# Substitutions in a minibinder against a bacterial molybdopterin oxidoreductase

The target was a bacterial molybdopterin oxidoreductase, possibly a single domain of it.

Target sequence: MYAFEGQGLERPVPLRPVIGYTVPRDKRAQLIYLRAGNATSELIYLLLTRDGQPMRYFPIGAKAAIHVPLVIVEDIPPESMLELSVGAPEGVRGLATIDIGLAEI

Starting binder sequence: PMTLEEVKQLVRDTAAKYGAEAREFDQVFEEKDGSIAIFAFLQLKDGRELEVFAIQNRKHLVLYTFLHDSKGNDLEHTVEKEAFNN

In silico complex, binder last:
């Protein structure tokens, strides 16, 4: 379970605890899937960034869950820093479930 | 707040600024409370890629655009926000 407090749909914020992963220097990474649940009564989105740059947005409806296959995402280079953040309406305090699958190759 | 069709049209109009036609959408969400999210990934004729993400609740609509070259390098990223009155 990951906690957040929304600062506006235009202002994604870190989850608590932070979700981050750095690709090892001798590997490449391939994203396989994202599974997530939104425990709030509001539409939210997850934002995946690579080295601070947006890669993908994942909208999640109120009280909904998603499963997104990521087969078409390019290999991620060594030492790339991946992070997930959440966009939610200002003042929305909530919990999300998040499970992200990747392979190091 | 905009209707689902109006948000779809906003995404189409946004894509058209880059010479792209958003005939289909990769993700479309609509909730009973009028919340809407639309995502379109578009490949431009010159090989560039455009992502358009529109998300709306009762009070705000936010529109993201994200443009990359064919190698995935960032070219442009914009965020626009519109607030609604009652």
């Amino acid at each position: 379970m990951y906690a957040f407090e929304g600062q506006g749909l235009e202002r994604p914020v870190p989850l608590r605890p932070v979700i981050g992963y750095t690709v090892p220097r001798d590997k490449r990474a391939q994203l396989i899937y994202l599974r997530a649940g939104n425990a709030t009564s509001e539409l939210i989105y997850l934002l995946l960034t690579r080295d601070g740059q947006p890669m993908r947005y994942f909208p999640i409806g109120a009280k909904a869950a998603i499963h997104v296959p990521l087969v078409i995402v390019e290999d991620i280079p060594p030492e790339s820093m991946l992070e997930l953040s959440v966009g939610a309406p200002e003042g929305v305090r909530g919990l999300a479930t998040i499970d992200i699958g990747l392979a190091e190759i | 707040p905009m209707t689902l069709e109006e948000v779809k049209q906003l995404v189409r109009d946004t894509a058209a600024k880059y010479g792209a036609e958003a005939r289909e959408f990769d993700q479309v969400f609509e909730e009973k409370d009028g919340s809407i999210a639309i995502f379109a990934f578009l490949q431009l004729k010159d090989g560039r890629e455009l992502e358009v993400f529109a998300i709306q609740n009762r009070k705000h609509l936010v529109l993201y655009t994200f443009l990359h070259d064919s190698k995935g390098n960032d070219l442009e990223h914009t965020v626009e926000k519109e607030a609604f009155n009652n």

All structures were predicted, and every outcome below was computed from their interfaces rather than measured.

## A peripheral loop and the central strands

The binder substitution D74L was predicted to leave the stability of the complex about unchanged. D74, in a loop, rested against target Q53, whereas the leucine only grazed that residue. The added nonpolar surface apparently found little to cover, and the starting design remained the running best.

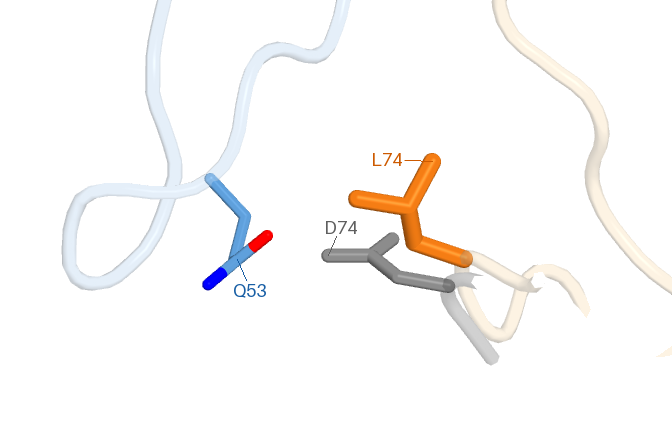
D74L beside target Q53, with the old side chain in gray, the new one in orange and the target residue in blue. Each close-up shows one of several predicted models, with close polar atoms joined by dashes; some don't hold up in repeat predictions, and the text doesn't count them.

The next variant, F53Q with V79L, was predicted to destabilize the complex and was dropped. F53, on strand 3, had lain against target Y45, Y57 and P59, while V79, on strand 5, only skirted target E10. The variant could not be placed on the target with confidence. Putting a polar amide among those target rings was a plausible cause, although the two substitutions were not separated.

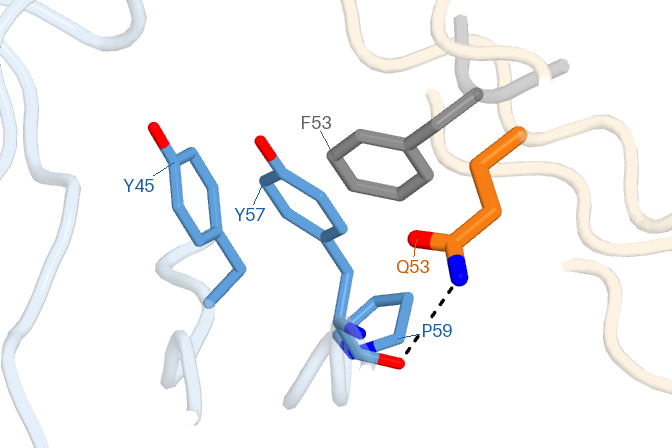
F53Q with target Y45, Y57 and P59.

Y64F, on strand 4, was predicted to stabilize the complex. The tyrosine had hydrogen-bonded to target Y45 and to the backbone of target L9 and E10, with its ring against target Y57. Phenylalanine gave up those bonds and settled against E10, while binder Q27 gained contact with target R56. A buried hydroxyl must repay the cost of leaving water, and this one may not have done so despite its partners. The Y64F variant became the running best.

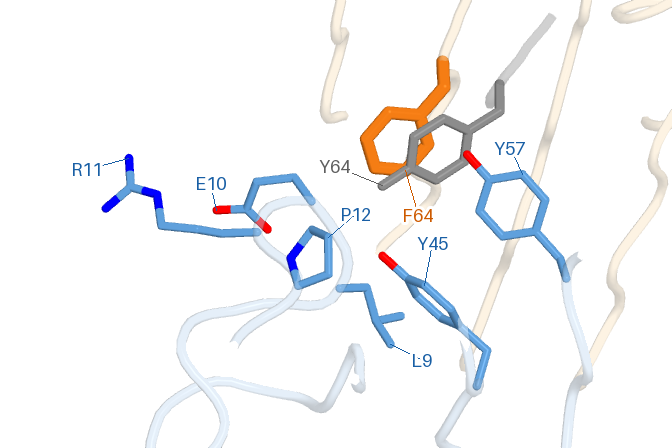
Y64F among target L9, E10, Y45 and Y57.

A large destabilization was predicted when I55R and K81R were made together. I55, on strand 3, had occupied a nonpolar patch formed by target L9, L43 and Y45, and K81, on strand 5, had formed a salt bridge with target E10. No reliable binding arrangement emerged for the variant. Because K81R preserved the positive charge, the likelier culprit was the long, charged arginine at position 55. Neither substitution was kept.

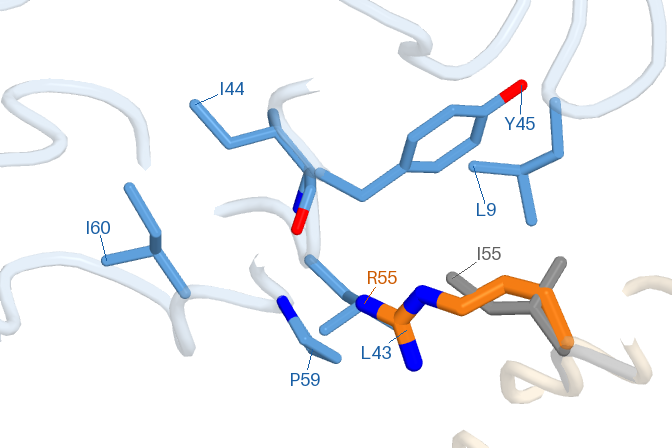
I55R, with the variant overlaid on the earlier design's pose, near target L9, L43, Y45 and P59.

## The surface around target L43 and P59

On strand 1, F29I was predicted to stabilize the complex greatly. Isoleucine retained the phenylalanine's contacts with target L43 and P59 and also reached target I60. Along the same strand, binder Q27 moved from target R56 and Y57 to P59, and binder E31 gained contact with target G61 and a hydrogen bond to the backbone of target A62. The smaller, β-branched side chain, a type well suited to strands, may have let this edge of the binder seat more closely. F29I joined Y64F in the running best.

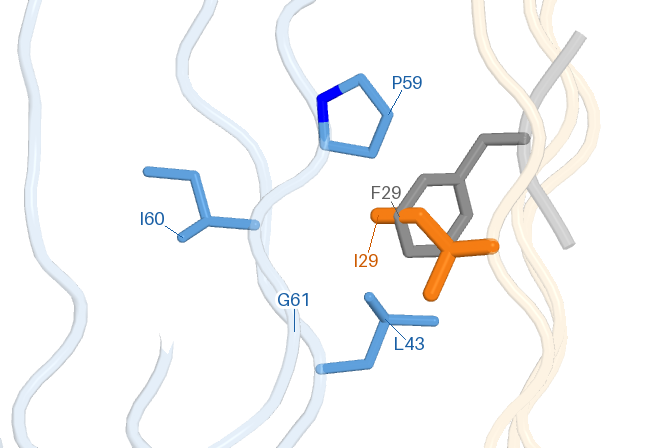
F29I with target L43, P59, I60 and G61.

Combining F39L with I55V made no appreciable difference to predicted stability. On strand 2, L39 kept the phenylalanine's contact with target Y57 but not with target R56. V55 still met target L9 and Y45, though it fell short of L43. Both positions seemed to tolerate a smaller side chain that stayed nonpolar, but the pair was not carried forward.

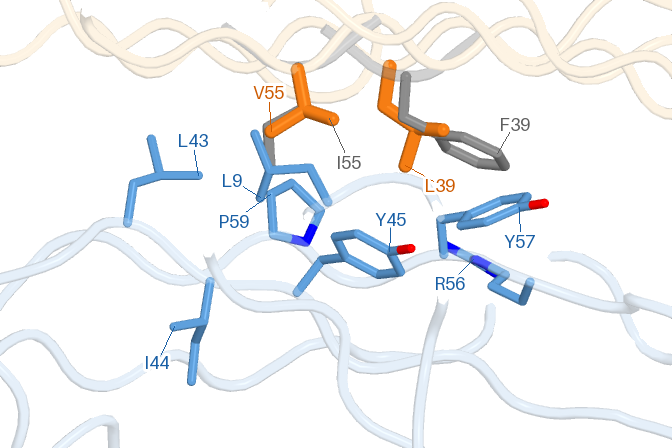
I55V and F39L with target L9, L43, Y45, R56 and Y57.

## Positions facing target E10

K81Y was predicted to destabilize the complex. The tyrosine still lay alongside target E10 but could not reproduce the lysine's salt bridge. Since contact survived while the charge pairing disappeared, the positive charge was probably what mattered here. The running best kept K81.

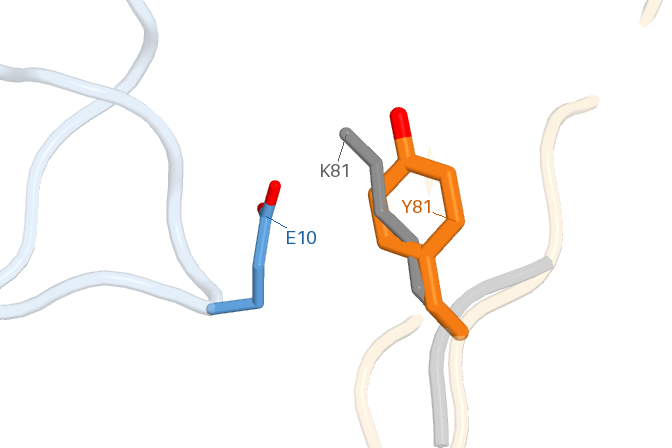
K81Y next to target E10.

With F64S, the complex was predicted to be far less stable. F64 had spanned target E10, Y45 and Y57, of which serine reached only Y57. Elsewhere, binder F39 lost its contact with Y57, and binder D33 came near the similarly charged target E42. A small polar residue may have suited this partly aromatic site poorly, and a new hydrogen bond from binder H60 to target E10 evidently did not compensate. F64 was retained.

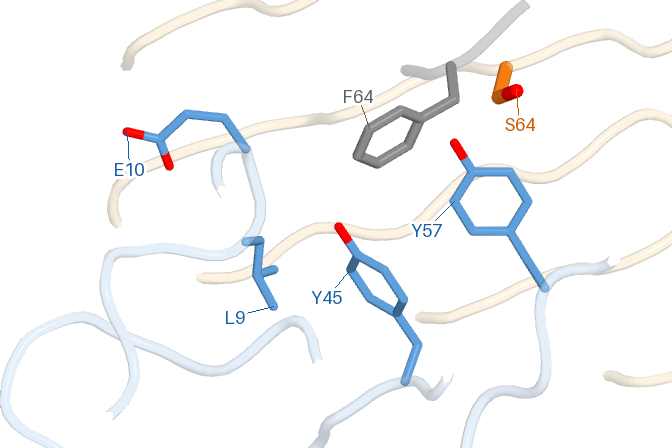
F64S with target L9, E10, Y45 and Y57.

## Strands 1 and 3 and the binder's loops

E31Y together with F53I was predicted to destabilize the complex severely, and both were discarded. Y31 touched target L43 and G61 but lacked the glutamate's hydrogen bond to the backbone of target A62. I53 held on to target Y57 while losing Y45 and P59, and binder I29 came away from target L43 and P59. Either substitution could have contributed, although the thinner packing suggested that isoleucine could not cover the same surface as the F53 ring.

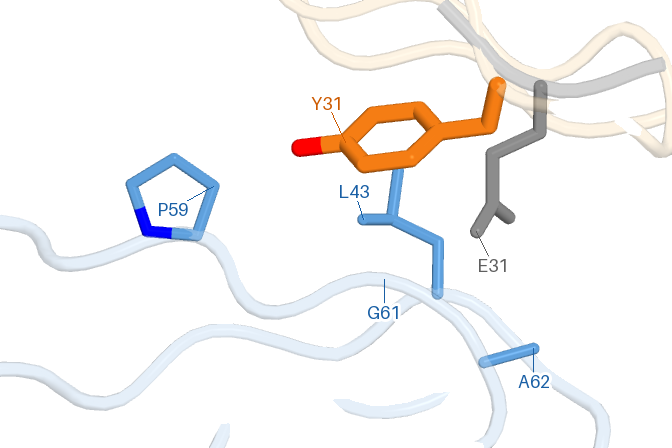
E31Y near target L43, P59, G61 and A62.

The loop substitution K71R was predicted to be essentially neutral. Lysine had only brushed target R50, and arginine made no lasting contact with the target. An exchange of like charges at so marginal a site presumably had little to act on, and the running best stood.

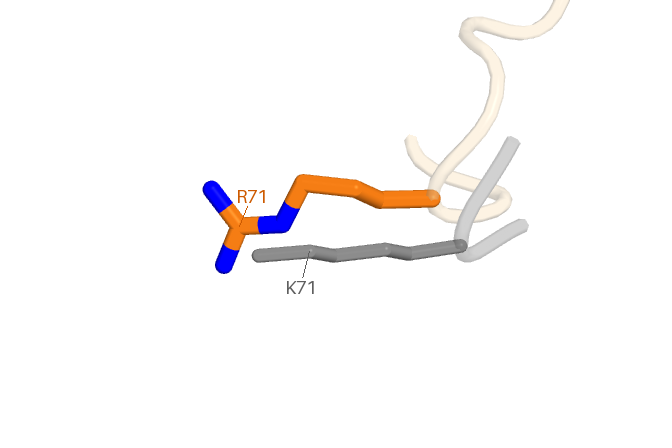
K71R, with no target residue near enough to be shown.

Predicted stability also held level with N57D, another loop substitution. Aspartate sat more firmly against target L9 and P89 than asparagine had, and binder H77 gained contact with target P54, while binder D33 approached the like charge of target E42. A carboxylate gains little from nonpolar neighbors, which may explain why closer contact brought no benefit. N57D was not adopted.

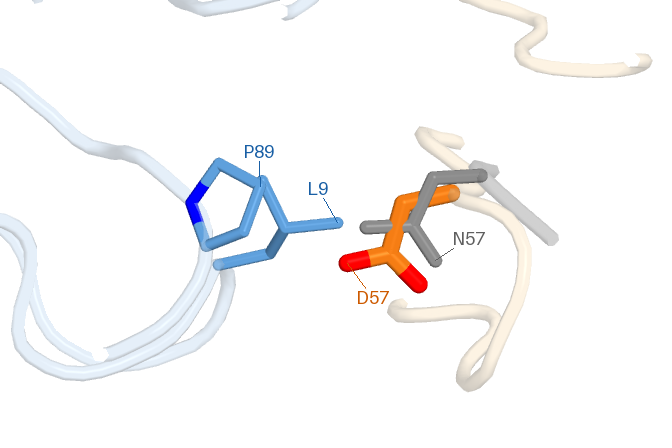
N57D with target L9 and P89.

E31Q was predicted neither to stabilize nor to destabilize the complex. Glutamine reproduced both the contact with target G61 and the hydrogen bond to the backbone of target A62. Position 31 therefore appeared to depend on shape and hydrogen bonding more than on negative charge. The running best kept E31.

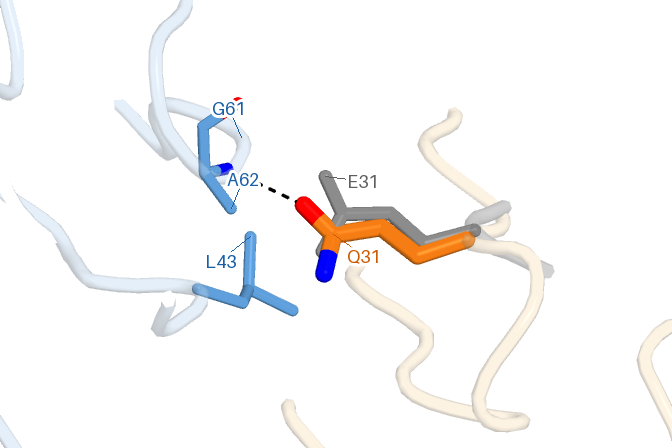
E31Q with target L43, G61 and A62.

## The face opposite target Q53 to A62

The pair F39V and F66D was predicted to stabilize the complex. On strand 2, valine met target P59 in place of the phenylalanine's partners, R56 and Y57. On strand 4, aspartate let go of target Q53, stayed against target P54 and formed a hydrogen bond to target Y57. Binder E51 also came to lie against Y57 and bonded to its backbone, and binder H77 met P54. Removing the bulky rings may have made room for these polar interactions, but neither substitution could be credited alone. Both entered the running best.

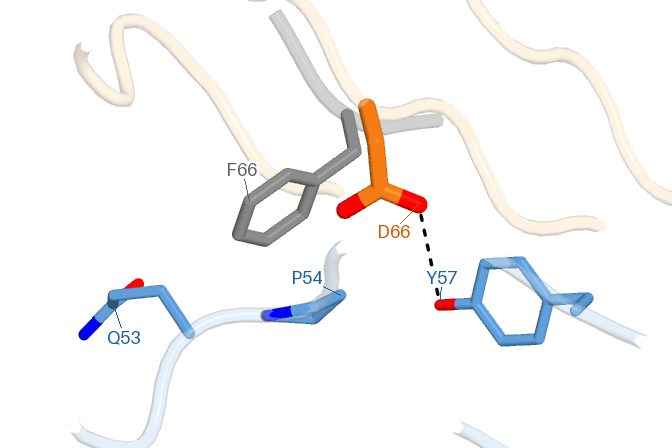
F66D with target Q53, P54 and Y57.

For I29M with A37L, the prediction was a much less stable complex. Methionine made only glancing contact with target L43 and G61, where isoleucine had fitted against L43, P59 and I60. On strand 2, L37 kept the alanine's contact with target P59 but lost L43, and binder E51 lost its bond to the backbone of target Y57. The flexible methionine, the bulkier leucine or both may have spoiled a close fit. The variant was rejected.

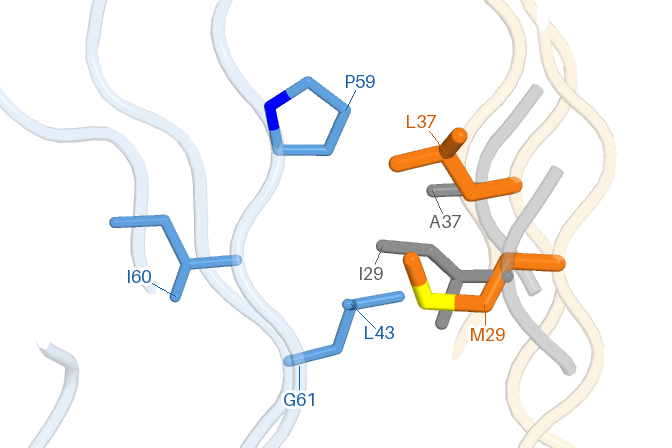
I29M and A37L with target L43, P59, I60 and G61.

E51P and H77F, made together, were predicted to destabilize the complex greatly. Proline, on strand 3, lost the glutamate's contact and hydrogen bond with target Y57, and F77, on strand 5, scarcely reached the histidine's partner, target P54. The hydrogen bonds from binder D66 to Y57 and from binder H68 to the P54 backbone also disappeared. Proline lacks the backbone NH used in strand pairing and may have distorted the sheet, though H77F could have shared the blame. Neither was carried forward.

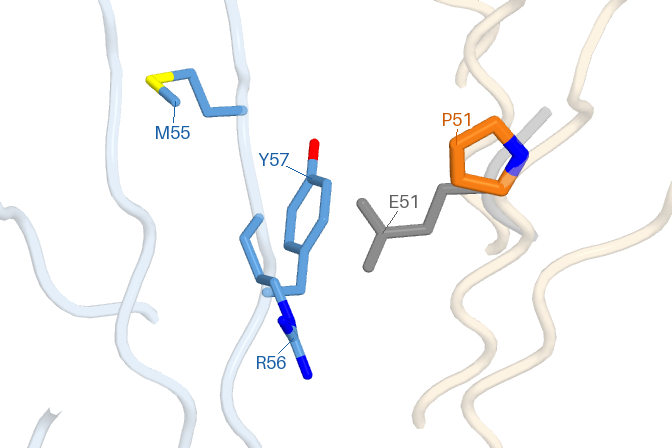
E51P with target M55, R56 and Y57.

On its own, E31Y was predicted to destabilize the complex, so E31 stayed. Tyrosine preserved the contact with target G61 and a hydrogen bond to the backbone of target A62, but it no longer nestled against A62, and binder I29 lost target I60. Given that glutamine had been tolerated, the bulk of the ring was a likelier cause than the loss of charge. The larger penalty in the earlier pairing hinted that F53I had done harm of its own, although the running best had changed in between.

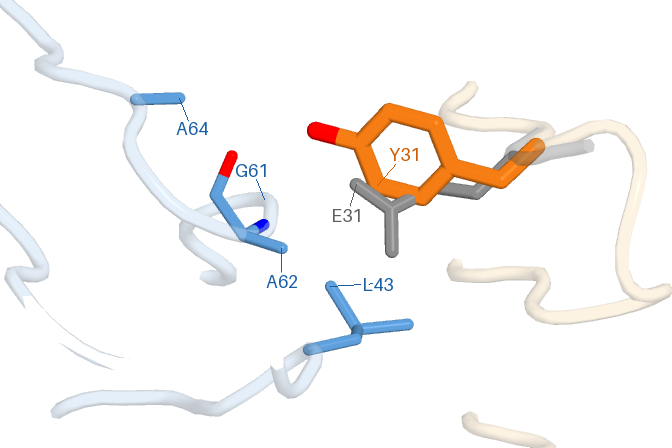
E31Y with target L43, G61, A62 and A64.

## Strand 4 and its adjoining loop

F64A with G72A left the predicted stability about where it was, and the pair was not adopted. A64 touched target Y57 but no longer E10 or Y45, and A72, in the loop, lost the backbone hydrogen bond that glycine had made to target R50. Binder D66 and H68 also lost their hydrogen bonds to the target. In exchange, binder I55 reached target Y45, binder E51 met target R56, and binder Q27 bonded to the backbone of target P59. These gains may have offset the losses, but the contacts did not clearly explain the contrast with F64S. The ring at position 64 was apparently not essential in every setting.

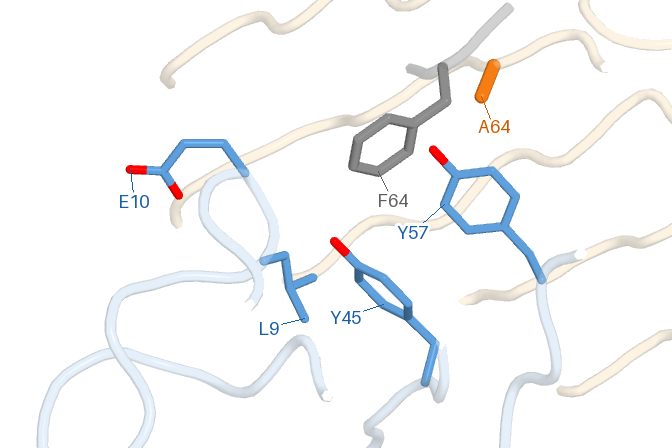
F64A with target L9, E10, Y45 and Y57.

V62K was predicted to destabilize the complex sharply. Valine had sat against target L9 and E10, whereas lysine formed a salt bridge with E10 and abandoned L9. Neighboring binder F64 also lost target E10 and Y45. The new charge pair, made with a residue that binder K81 already engaged, probably could not make up for the disturbed packing. The running best kept V62.

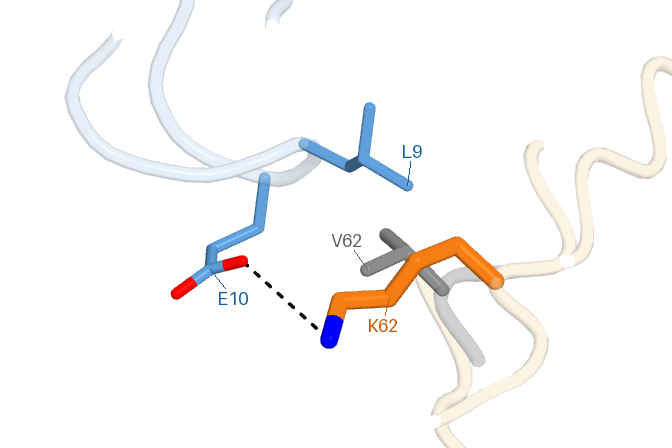
V62K with target L9 and E10.

D66Q had little effect on the predicted stability of the complex. Glutamine remained against target P54 but lacked the aspartate's hydrogen bond to target Y57, which bonded to binder H77 instead. This suggested that the negative charge at position 66 was dispensable and that a neighbor could serve as the polar partner. The running best was unchanged.

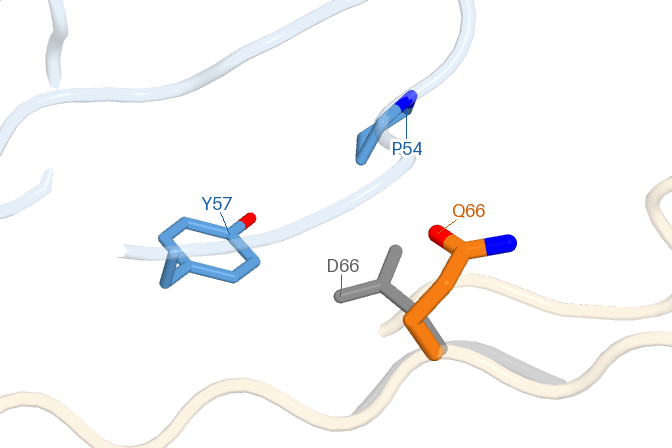
D66Q with target P54 and Y57.

## The interface as a whole

The best design overall carried F29I, F39V, Y64F and F66D. It was predicted to form a far more stable complex than the starting design, and its interface was modelled with confidence.

Final binder sequence: PMTLEEVKQLVRDTAAKYGAEAREFDQVIEEKDGSIAIVAFLQLKDGRELEVFAIQNRKHLVLFTDLHDSKGNDLEHTVEKEAFNN

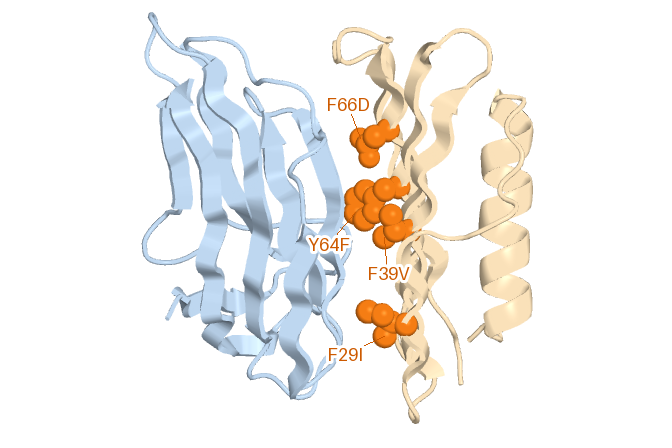
The whole final complex, with the target in pale blue, the binder in pale orange and the side chains that differ from the start as orange spheres.

The predictions favored a binder sheet that laid closely fitting nonpolar side chains over target L9, L43, Y45, Y57 and P59. Isoleucine at binder position 29 gave the largest predicted gain from a single substitution. The core also included a small residue at 37, an aromatic ring at 53 and branched aliphatic residues at 55 and 62, although the evidence for 37, 53 and 55 came only from paired substitutions. At 64, phenylalanine was favored over tyrosine and strongly over serine, while alanine was tolerated alongside G72A.

Around that core, the predictions favored a positive charge at binder position 81 to pair with target E10, and glutamate or glutamine at 31 to bond to the backbone of target A62. Valine at 39 together with a polar residue at 66 was preferred to phenylalanines at both, in an arrangement where binder E51 reached the backbone of target Y57. Binder loop positions 57, 71 and 74 were indifferent to the substitutions tried.

The predictions argued against a charged residue at binder position 62 and against tyrosine at 31 or 81. Less directly, they also disfavored arginine at 55, loss of the ring at 53, methionine at 29 with added bulk at 37, and proline within strand 3. An extra hydrogen bond or salt bridge did not by itself improve predicted binding, least of all when it came at the expense of nonpolar fit.